Mutating an antibody Fv against CutA

The target is CutA, a divalent-cation tolerance protein from Actinomycetes. The site on it combines one side of a helix, a neighbouring loop, and strands bearing aromatic side chains, with acidic residues scattered throughout.

Target sequence: MTAENVVVTTTTDSEDAARSLAAGAIEARLGACAQVLGPVTSVYRWEGAVQTEPEWRVEIKTTARRSEELTAHLLEHHTYDTPEVITTPITGGSPAYLSWLAEETR

Starting antibody Fv: VH: EVQLQQSGAELVRPGALVKLSCKASGFILANYRIHWVKQRPEQGLEWIGWILSGYGLIIYDPRFRGKASITADTSSNTAYLQLSSLTSEDAAVYYCATIPEFARQVRFYWGQGTTLTVSA VL: DIQMTQSPSSLFASLGGKVTITCKASQDVDNVLAWFQHKPGKGPRLLIHYADRLQPGIPSRFSGSGSGRDYSFSISNLEPEDIATYYCLQRYKLYTFGGGTKLEIK

Predicted complex (target, then binder):
């Protein structure tokens, strides 16, 4: 079963950059709604040591149909060379919200 | 071993066209932004643009539109910089590079540089 | 586009001393600014990201500060291996390098 709706998530090191990515995705009608969360603490291993780094998370609700184009848009406009851009299925939600999501991303 | 290997020095005439190459080893070039950077003596570094060839994305500094054309060949794992209508101001060392934001990604790799000389 | 003005263009300093290099942006870059070291015959080495965050493995005698349009980079307790050219790089909108600072040690 393939989800019709998805959340596309990315992170960046600047709140203003995160807000810009969010706004650009909505303006291009590649997402219906985006949330900017942060700062979050990113924890990762690099060269044998665990590192921490503050970042801002952008979550964009969209349809599966638009998700590849949204991913390309984020990769084009991102300030990182190799940003995370991850797609997660929405397995359900309130019907009115999901209908609006589909309408705004046609 | 991860590296970016660039083509050799070029000597060209004004008005000509040149195509410089940058071959990646140890990683799939198409998955990463590959940048081109111009260095003139006494002028420092100028960013030309990048290509993310796996997504067909190419971005230029506005000052290099019409001058520079960035392409890639995924089968040879090679990026290219083409410079047209050459003038003495195009004489420089040109680098291809990755430019990471912090330690979570591909390291800061640069090619050895390609020297371009433009002579009358 | 964003212009970066780096000062000074060259520096002479003594071993064990301290130097400071500045970069001024033509507009706010929200701390999305890096400092790196470039030595002849070698690829550049990233020292500082996000204006003031030291890369793993870089000695604490390197530091960065600033916000908005005005950024500074310092090296304390200078060592012979610090002879290099130093650049700032803004990554907020496209990429712009500063003009570089050539450091020589007497």
């Amino acid at each position: 079963m393939t989800a019709e709706n998805v959340v596309v998530t990315t992170t960046t090191d600047s709140e203003d950059a995160a807000r810009s990515l969010a706004a650009g995705a909505i303006e291009a009608r590649l997402g219906a709604c985006a949330q900017v969360l942060g700062p979050v603490t990113s924890v990762y291993r690099w060269e044998g040591a665990v590192q921490t780094e503050p970042e801002w998370r952008v979550e964009i609700k969209t349809t599966a149909r638009r998700s590849e184009e949204l991913t390309a848009h984020l990769l084009e406009h991102h300030t990182y060379d190799t940003p995370e851009v991850i797609t997660t299925p929405i397995t359900g939600g309130s019907p009115a919200y999901l209908s609006w999501l589909a309408e705004e991303t046609r | 071993e991860v590296q970016l290997q660039q083509s050799g020095a070029e000597l060209v005439r004004p008005g000509a066209l040149v195509k410089l190459s940058c071959k990646a080893s140890g990683f799939i070039l198409a998955n990463y932004r590959i940048h081109w950077v111009k260095q003139r003596p006494e002028q420092g570094l100028e960013w030309i643009g990048w290509i993310l060839s796996g997504y067909g994305l190419i971005i230029y500094d506005p000052r290099f539109r019409g001058k520079a054309s960035i392409t890639a060949d995924t089968s040879s794992n090679t990026a290219y910089l083409q410079l047209s209508s050459l003038t003495s101001e195009d004489a420089a060392v040109y680098y291809c590079a990755t430019i990471p934001e912090f330690a979570r990604q591909v390291r800061f790799y640069w090619g050895q540089g390609t020297t371009l000389t433009v002579s009358a | 586009d964003i212009q970066m003005t780096q000062s000074p263009s060259s520096l002479f300093a003594s071993l064990g001393g301290k130097v400071t290099i500045t970069c001024k942006a033509s507009q706010d870059v929200d701390n999305v600014l890096a400092w790196f070291q470039h030595k002849p015959g070698k690829g550049p080495r990233l020292l500082i990201h996000y204006a003031d965050r030291l890369q793993p493995g870089i000695p604490s005698r390197f530091s960065g500060s600033g916000s908005g349009r005005d950024y500074s980079f310092s090296i304390s307790n200078l060592e012979p291996e610090d002879i290099a050219t130093y650049y700032c790089l803004q990554r907020y909108k496209l990429y712009t390098f500063g003009g570089g600072t050539k450091l020589e040690i007497k």

Residues are numbered sequentially along each chain, not by an antibody scheme. Every structure and every shift in binding here is computed, and none has been measured. Each mutant is made from the best design so far and compared with it. I call that design the reference, and initially it is the starting Fv.

Given heavy-chain L57Y, the model expects greatly diminished binding. This CDR-H2 leucine rests against L75 and E76 on the target's helix. The mutant has no reliable predicted pose, so the tyrosine's contacts are unknown, but a large, rigid ring may fit poorly where leucine sits.

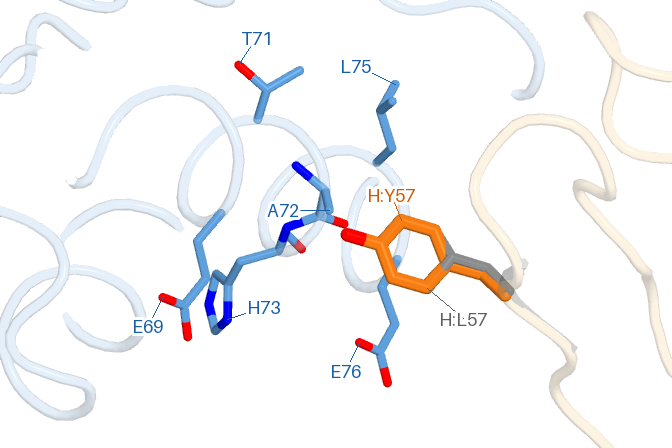
Heavy-chain L57Y overlaid on the reference pose, with the old side chain in gray, the new one in orange, and target residues including A72, L75 and E76 in blue. Each close-up shows one of several predicted models, with close polar atoms joined by dashes; a bond that most other predictions lack is treated as absent in the text.

Carrying heavy-chain L57T, the binder is predicted to attach far less firmly. Again the model cannot place it with confidence. Threonine is shorter and more polar than leucine, so it probably cannot cover target L75 and E76 as well. Excess bulk is evidently not the only way to upset this position.

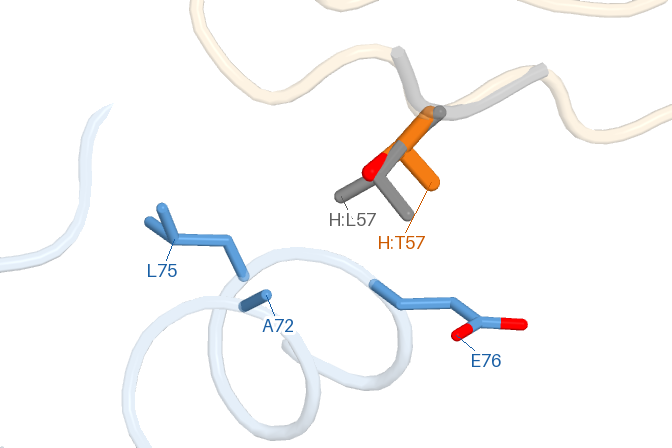
Heavy-chain L57T overlaid on the reference pose, beside target A72, L75 and E76.

For the heavy-chain R33S mutant, we'd expect much weaker binding than the reference's. This CDR-H1 arginine hydrogen-bonds to the backbone of target L75, H78 and Y80, and lies against target D81 in a salt bridge. Serine has neither the reach nor the charge for that, which likely explains why no dependable pose emerges.

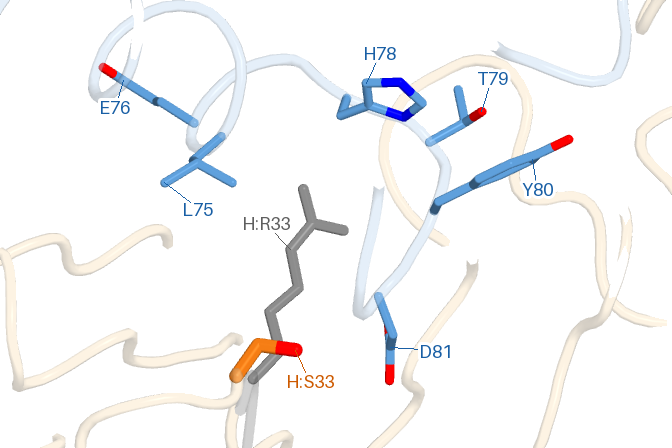
Heavy-chain R33S overlaid on the reference pose, with target L75, H78, Y80 and D81.

The heavy-chain F102I mutant is predicted to bind far more avidly, and it becomes the reference. The phenylalanine, in CDR-H3, touches target Y44, E53 and Y80, whereas isoleucine settles against target Y44 and W46 as the pose shifts. Heavy-chain E101 gains a hydrogen bond from its backbone to target T82, although its acid now sits near target D81. Heavy-chain I99 trades its backbone hydrogen bond to D81 for packing, and heavy-chain R33 gives up its bond to the Y80 backbone. My reading is that a compact, branched hydrocarbon suits the aromatic pair and lets the loop seat better.

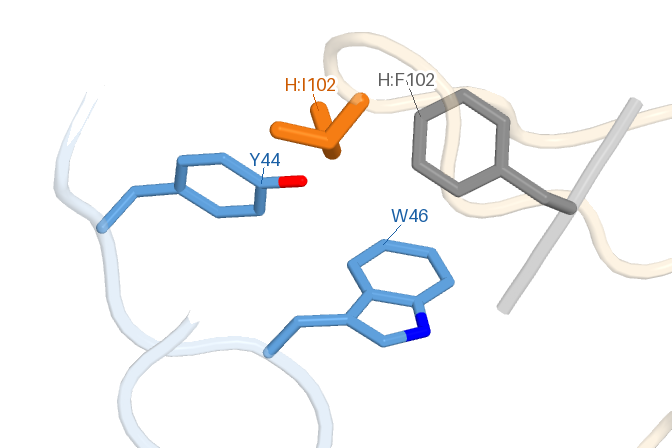
Heavy-chain F102I with target Y44 and W46, the previous binder overlaid on the new pose.

The predicted affinity of the heavy-chain R33G mutant comes out far behind this new reference. In the shifted pose, the arginine still holds the backbone of target L75 and H78 and pairs with target D81. Glycine has no side chain to do either, and may also loosen CDR-H1. The model finds no convincing placement for it.

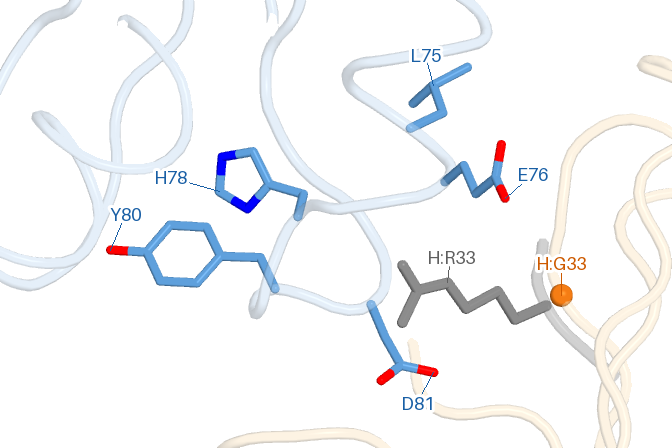
Heavy-chain R33G overlaid on the reference pose, near target L75, H78 and D81.

What heavy-chain L57M does to modelled binding is reduce it. Methionine keeps leucine's contacts with target L75 and E76 and reaches A72 as well, so the contacts alone don't explain the loss. One possibility is that its more flexible chain costs more to hold still. The penalty is milder than with tyrosine or threonine, consistent with a preference for something leucine-like.

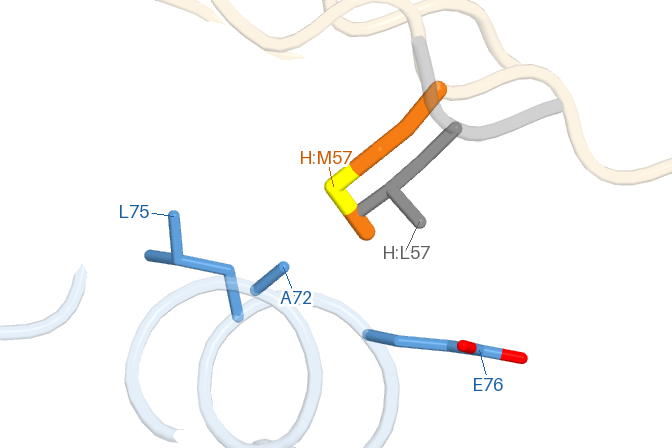
Heavy-chain L57M beside target A72, L75 and E76.

Given heavy-chain I102L, expected binding is sharply diminished. Leucine leaves target Y44 and W46 for Y80, and the pose shifts. Heavy-chain E101 loses its backbone bond to target T82, while heavy-chain I99 regains its backbone bond to target D81, partly restoring the starting arrangement. Since leucine and isoleucine are isomers, shape seems to matter here, particularly isoleucine's branch next to the backbone.

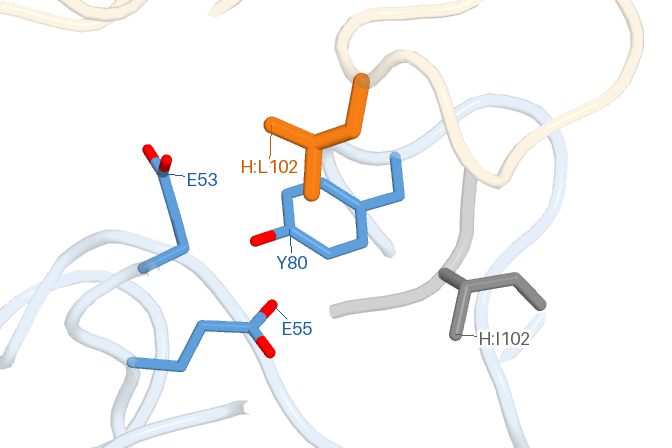
Heavy-chain I102L with target E53, E55 and Y80, the previous binder overlaid on the new pose.

With heavy-chain R33N, the binder is expected to hold on much less firmly. No trustworthy pose results. Asparagine can donate hydrogen bonds, but it is neutral and probably too short to span from the backbone of target L75 and H78 to D81 as arginine does. Polarity alone appears insufficient.

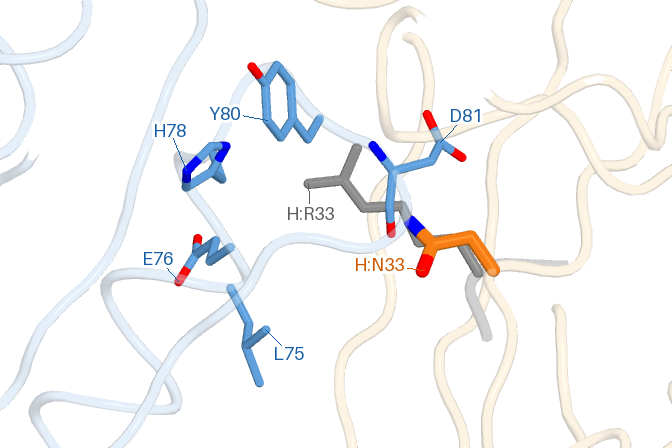
Heavy-chain R33N overlaid on the reference pose, with target L75, H78 and D81.

For the heavy-chain I102P mutant, we'd expect binding far weaker than the reference's. Proline gives up isoleucine's packing against target Y44 and W46 and only grazes Y80. Next door, heavy-chain E101 loses its hydrogen bonds to the backbone of target D81 and to target T82. Proline's ring is probably too small to reach the aromatic pair, and its constrained backbone may distort CDR-H3.

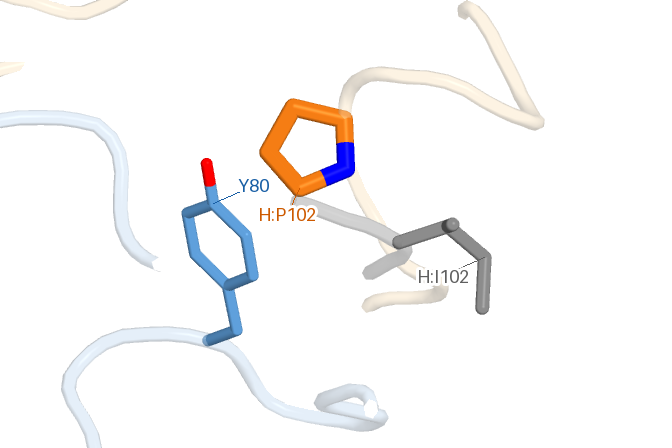
Heavy-chain I102P with target Y80, the previous binder overlaid on the new pose.

The light-chain R91Q mutant is predicted to bind much less avidly than the reference. This CDR-L3 arginine forms a second salt bridge with target D81, and with glutamine in its place the binding pose becomes uncertain. Glutamine retains some length and hydrogen-bonding ability, which points to the missing positive charge as the likely problem.

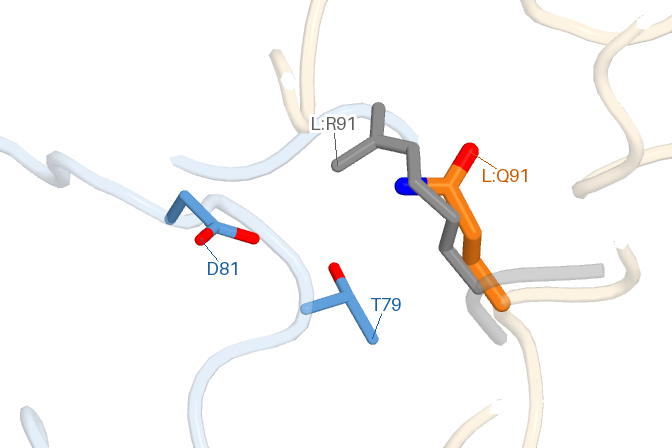
Light-chain R91Q overlaid on the reference pose, near target T79 and D81.

Set against the reference, the computed affinity of heavy-chain R107Y comes out far behind. The CDR-H3 arginine lies against target W46 and E47 and makes a salt bridge with the latter. Tyrosine touches the same residues but cannot form the ion pair, suggesting that packing does not make up for charge here.

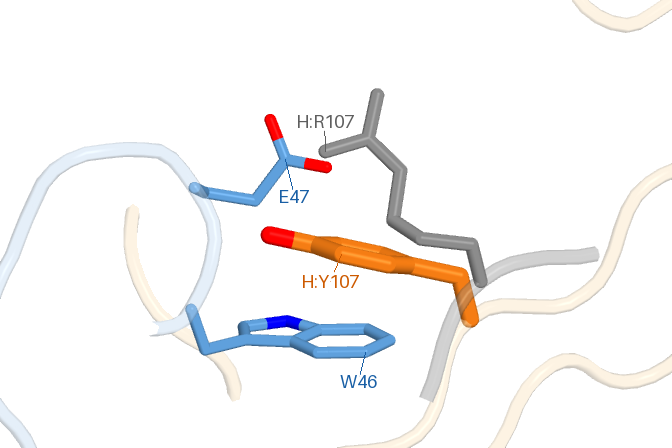
Heavy-chain R107Y beside target W46 and E47.

What heavy-chain I99F does to predicted binding is reduce it. Both side chains at this CDR-H3 position rest on target D81. Elsewhere, heavy-chain A103 and R104 gain hydrogen bonds to target Y80 and the D13 backbone respectively, while heavy-chain Q105 loses its bond to target Q51. Those exchanges give no clear explanation, though the larger ring may nudge the loop out of its preferred fit.

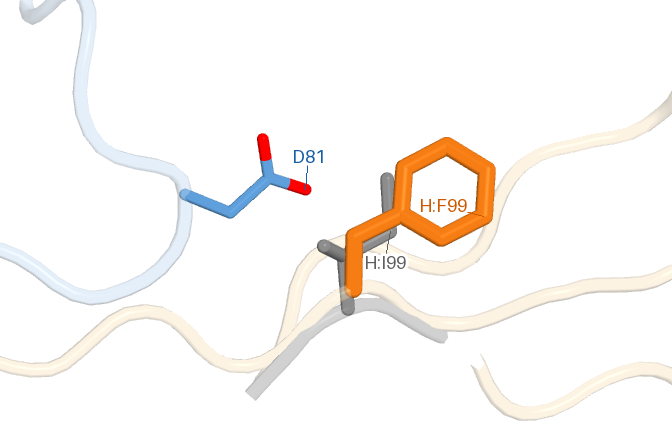
Heavy-chain I99F next to target D81.

Given heavy-chain Y55N, the model expects greatly diminished binding. The CDR-H2 tyrosine spreads across T71, A72 and L75 on the target's helix, while asparagine reaches only L75. Heavy-chain L57 picks up contact with A72, but that apparently cannot replace the ring's broad surface.

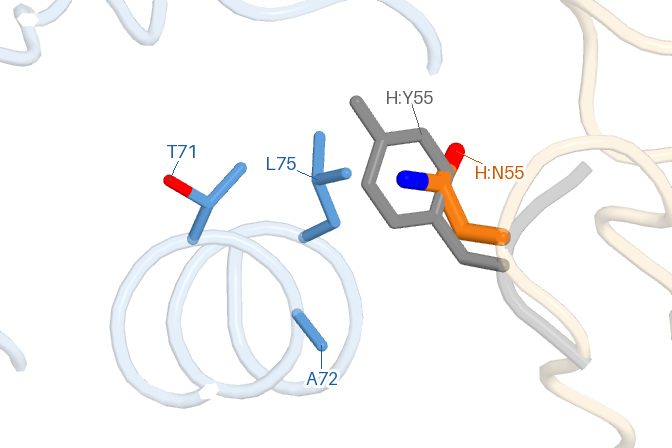
Heavy-chain Y55N with target T71, A72 and L75.

Carrying heavy-chain E101L, the binder is predicted to attach less firmly. The CDR-H3 glutamate leans on target Y80 and hydrogen-bonds to the backbone of target D81, despite sitting near that residue's negative charge. Leucine removes the repulsion and keeps both the Y80 contact and the backbone bond to target T82, but loses the bond to D81. Heavy-chain I102 also slips off target Y44, among other rearrangements. Giving up the polar contact plausibly costs more than removing the charge saves.

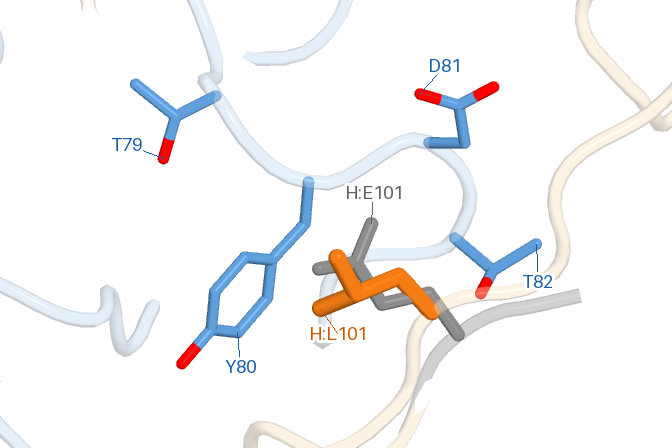
Heavy-chain E101L beside target T79, Y80, D81 and T82.

For heavy-chain E101Q, we'd expect stronger binding than the reference's, and this mutation is kept. Glutamine preserves the packing against target Y80 and the hydrogen bonds to the D81 backbone and T82, without putting an acid beside D81. Heavy-chain R104 and light-chain Y50 also gain hydrogen bonds to target D13, although heavy-chain R107 no longer packs against target E47. The contrast with leucine suggests that neutralizing this position helps provided its hydrogen bonding survives.

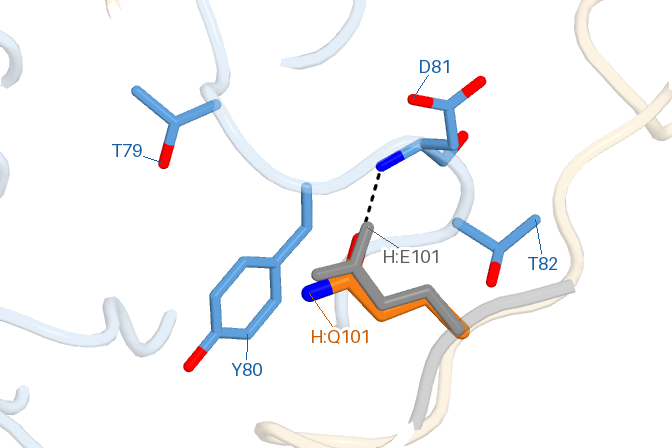
Heavy-chain E101Q beside target T79, Y80, D81 and T82.

The best design overall is heavy-chain E101Q/F102I with the light chain unchanged. It is predicted to bind far better than the starting Fv, and its interface is modelled with confidence.

Final sequence: VH: EVQLQQSGAELVRPGALVKLSCKASGFILANYRIHWVKQRPEQGLEWIGWILSGYGLIIYDPRFRGKASITADTSSNTAYLQLSSLTSEDAAVYYCATIPQIARQVRFYWGQGTTLTVSA VL: DIQMTQSPSSLFASLGGKVTITCKASQDVDNVLAWFQHKPGKGPRLLIHYADRLQPGIPSRFSGSGSGRDYSFSISNLEPEDIATYYCLQRYKLYTFGGGTKLEIK

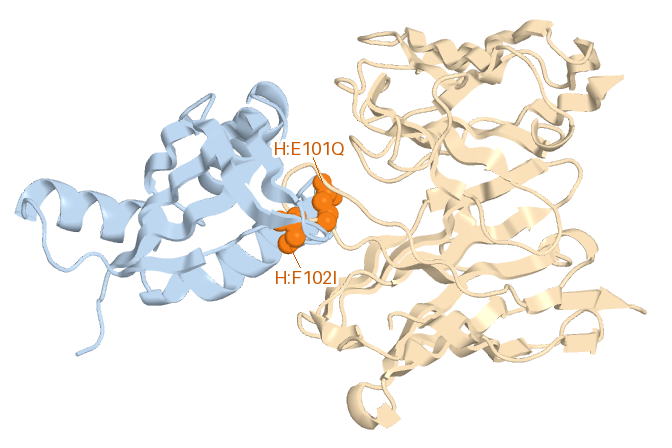
The whole final complex, with the target in pale blue, the binder in pale orange, and the heavy-chain E101Q/F102I side chains as orange spheres.

So what does this target want? The predictions favor positive charge facing its acids: arginines at heavy-chain 33 and light-chain 91 for target D81, and at heavy-chain 107 for target E47. Around D81 they also favor a neutral hydrogen-bonding glutamine at heavy-chain 101, and isoleucine over phenylalanine at heavy-chain 99. For packing, they favor isoleucine at heavy-chain 102 against target Y44 and W46, with a broad tyrosine at heavy-chain 55 and leucine at heavy-chain 57 covering the helix around target L75.

They argue against removing those arginines, placing an acid beside target D81, or shrinking the ring on the helix. They also warn against treating hydrophobic side chains as interchangeable, since even methionine at heavy-chain 57 and leucine at heavy-chain 102 weaken modelled binding.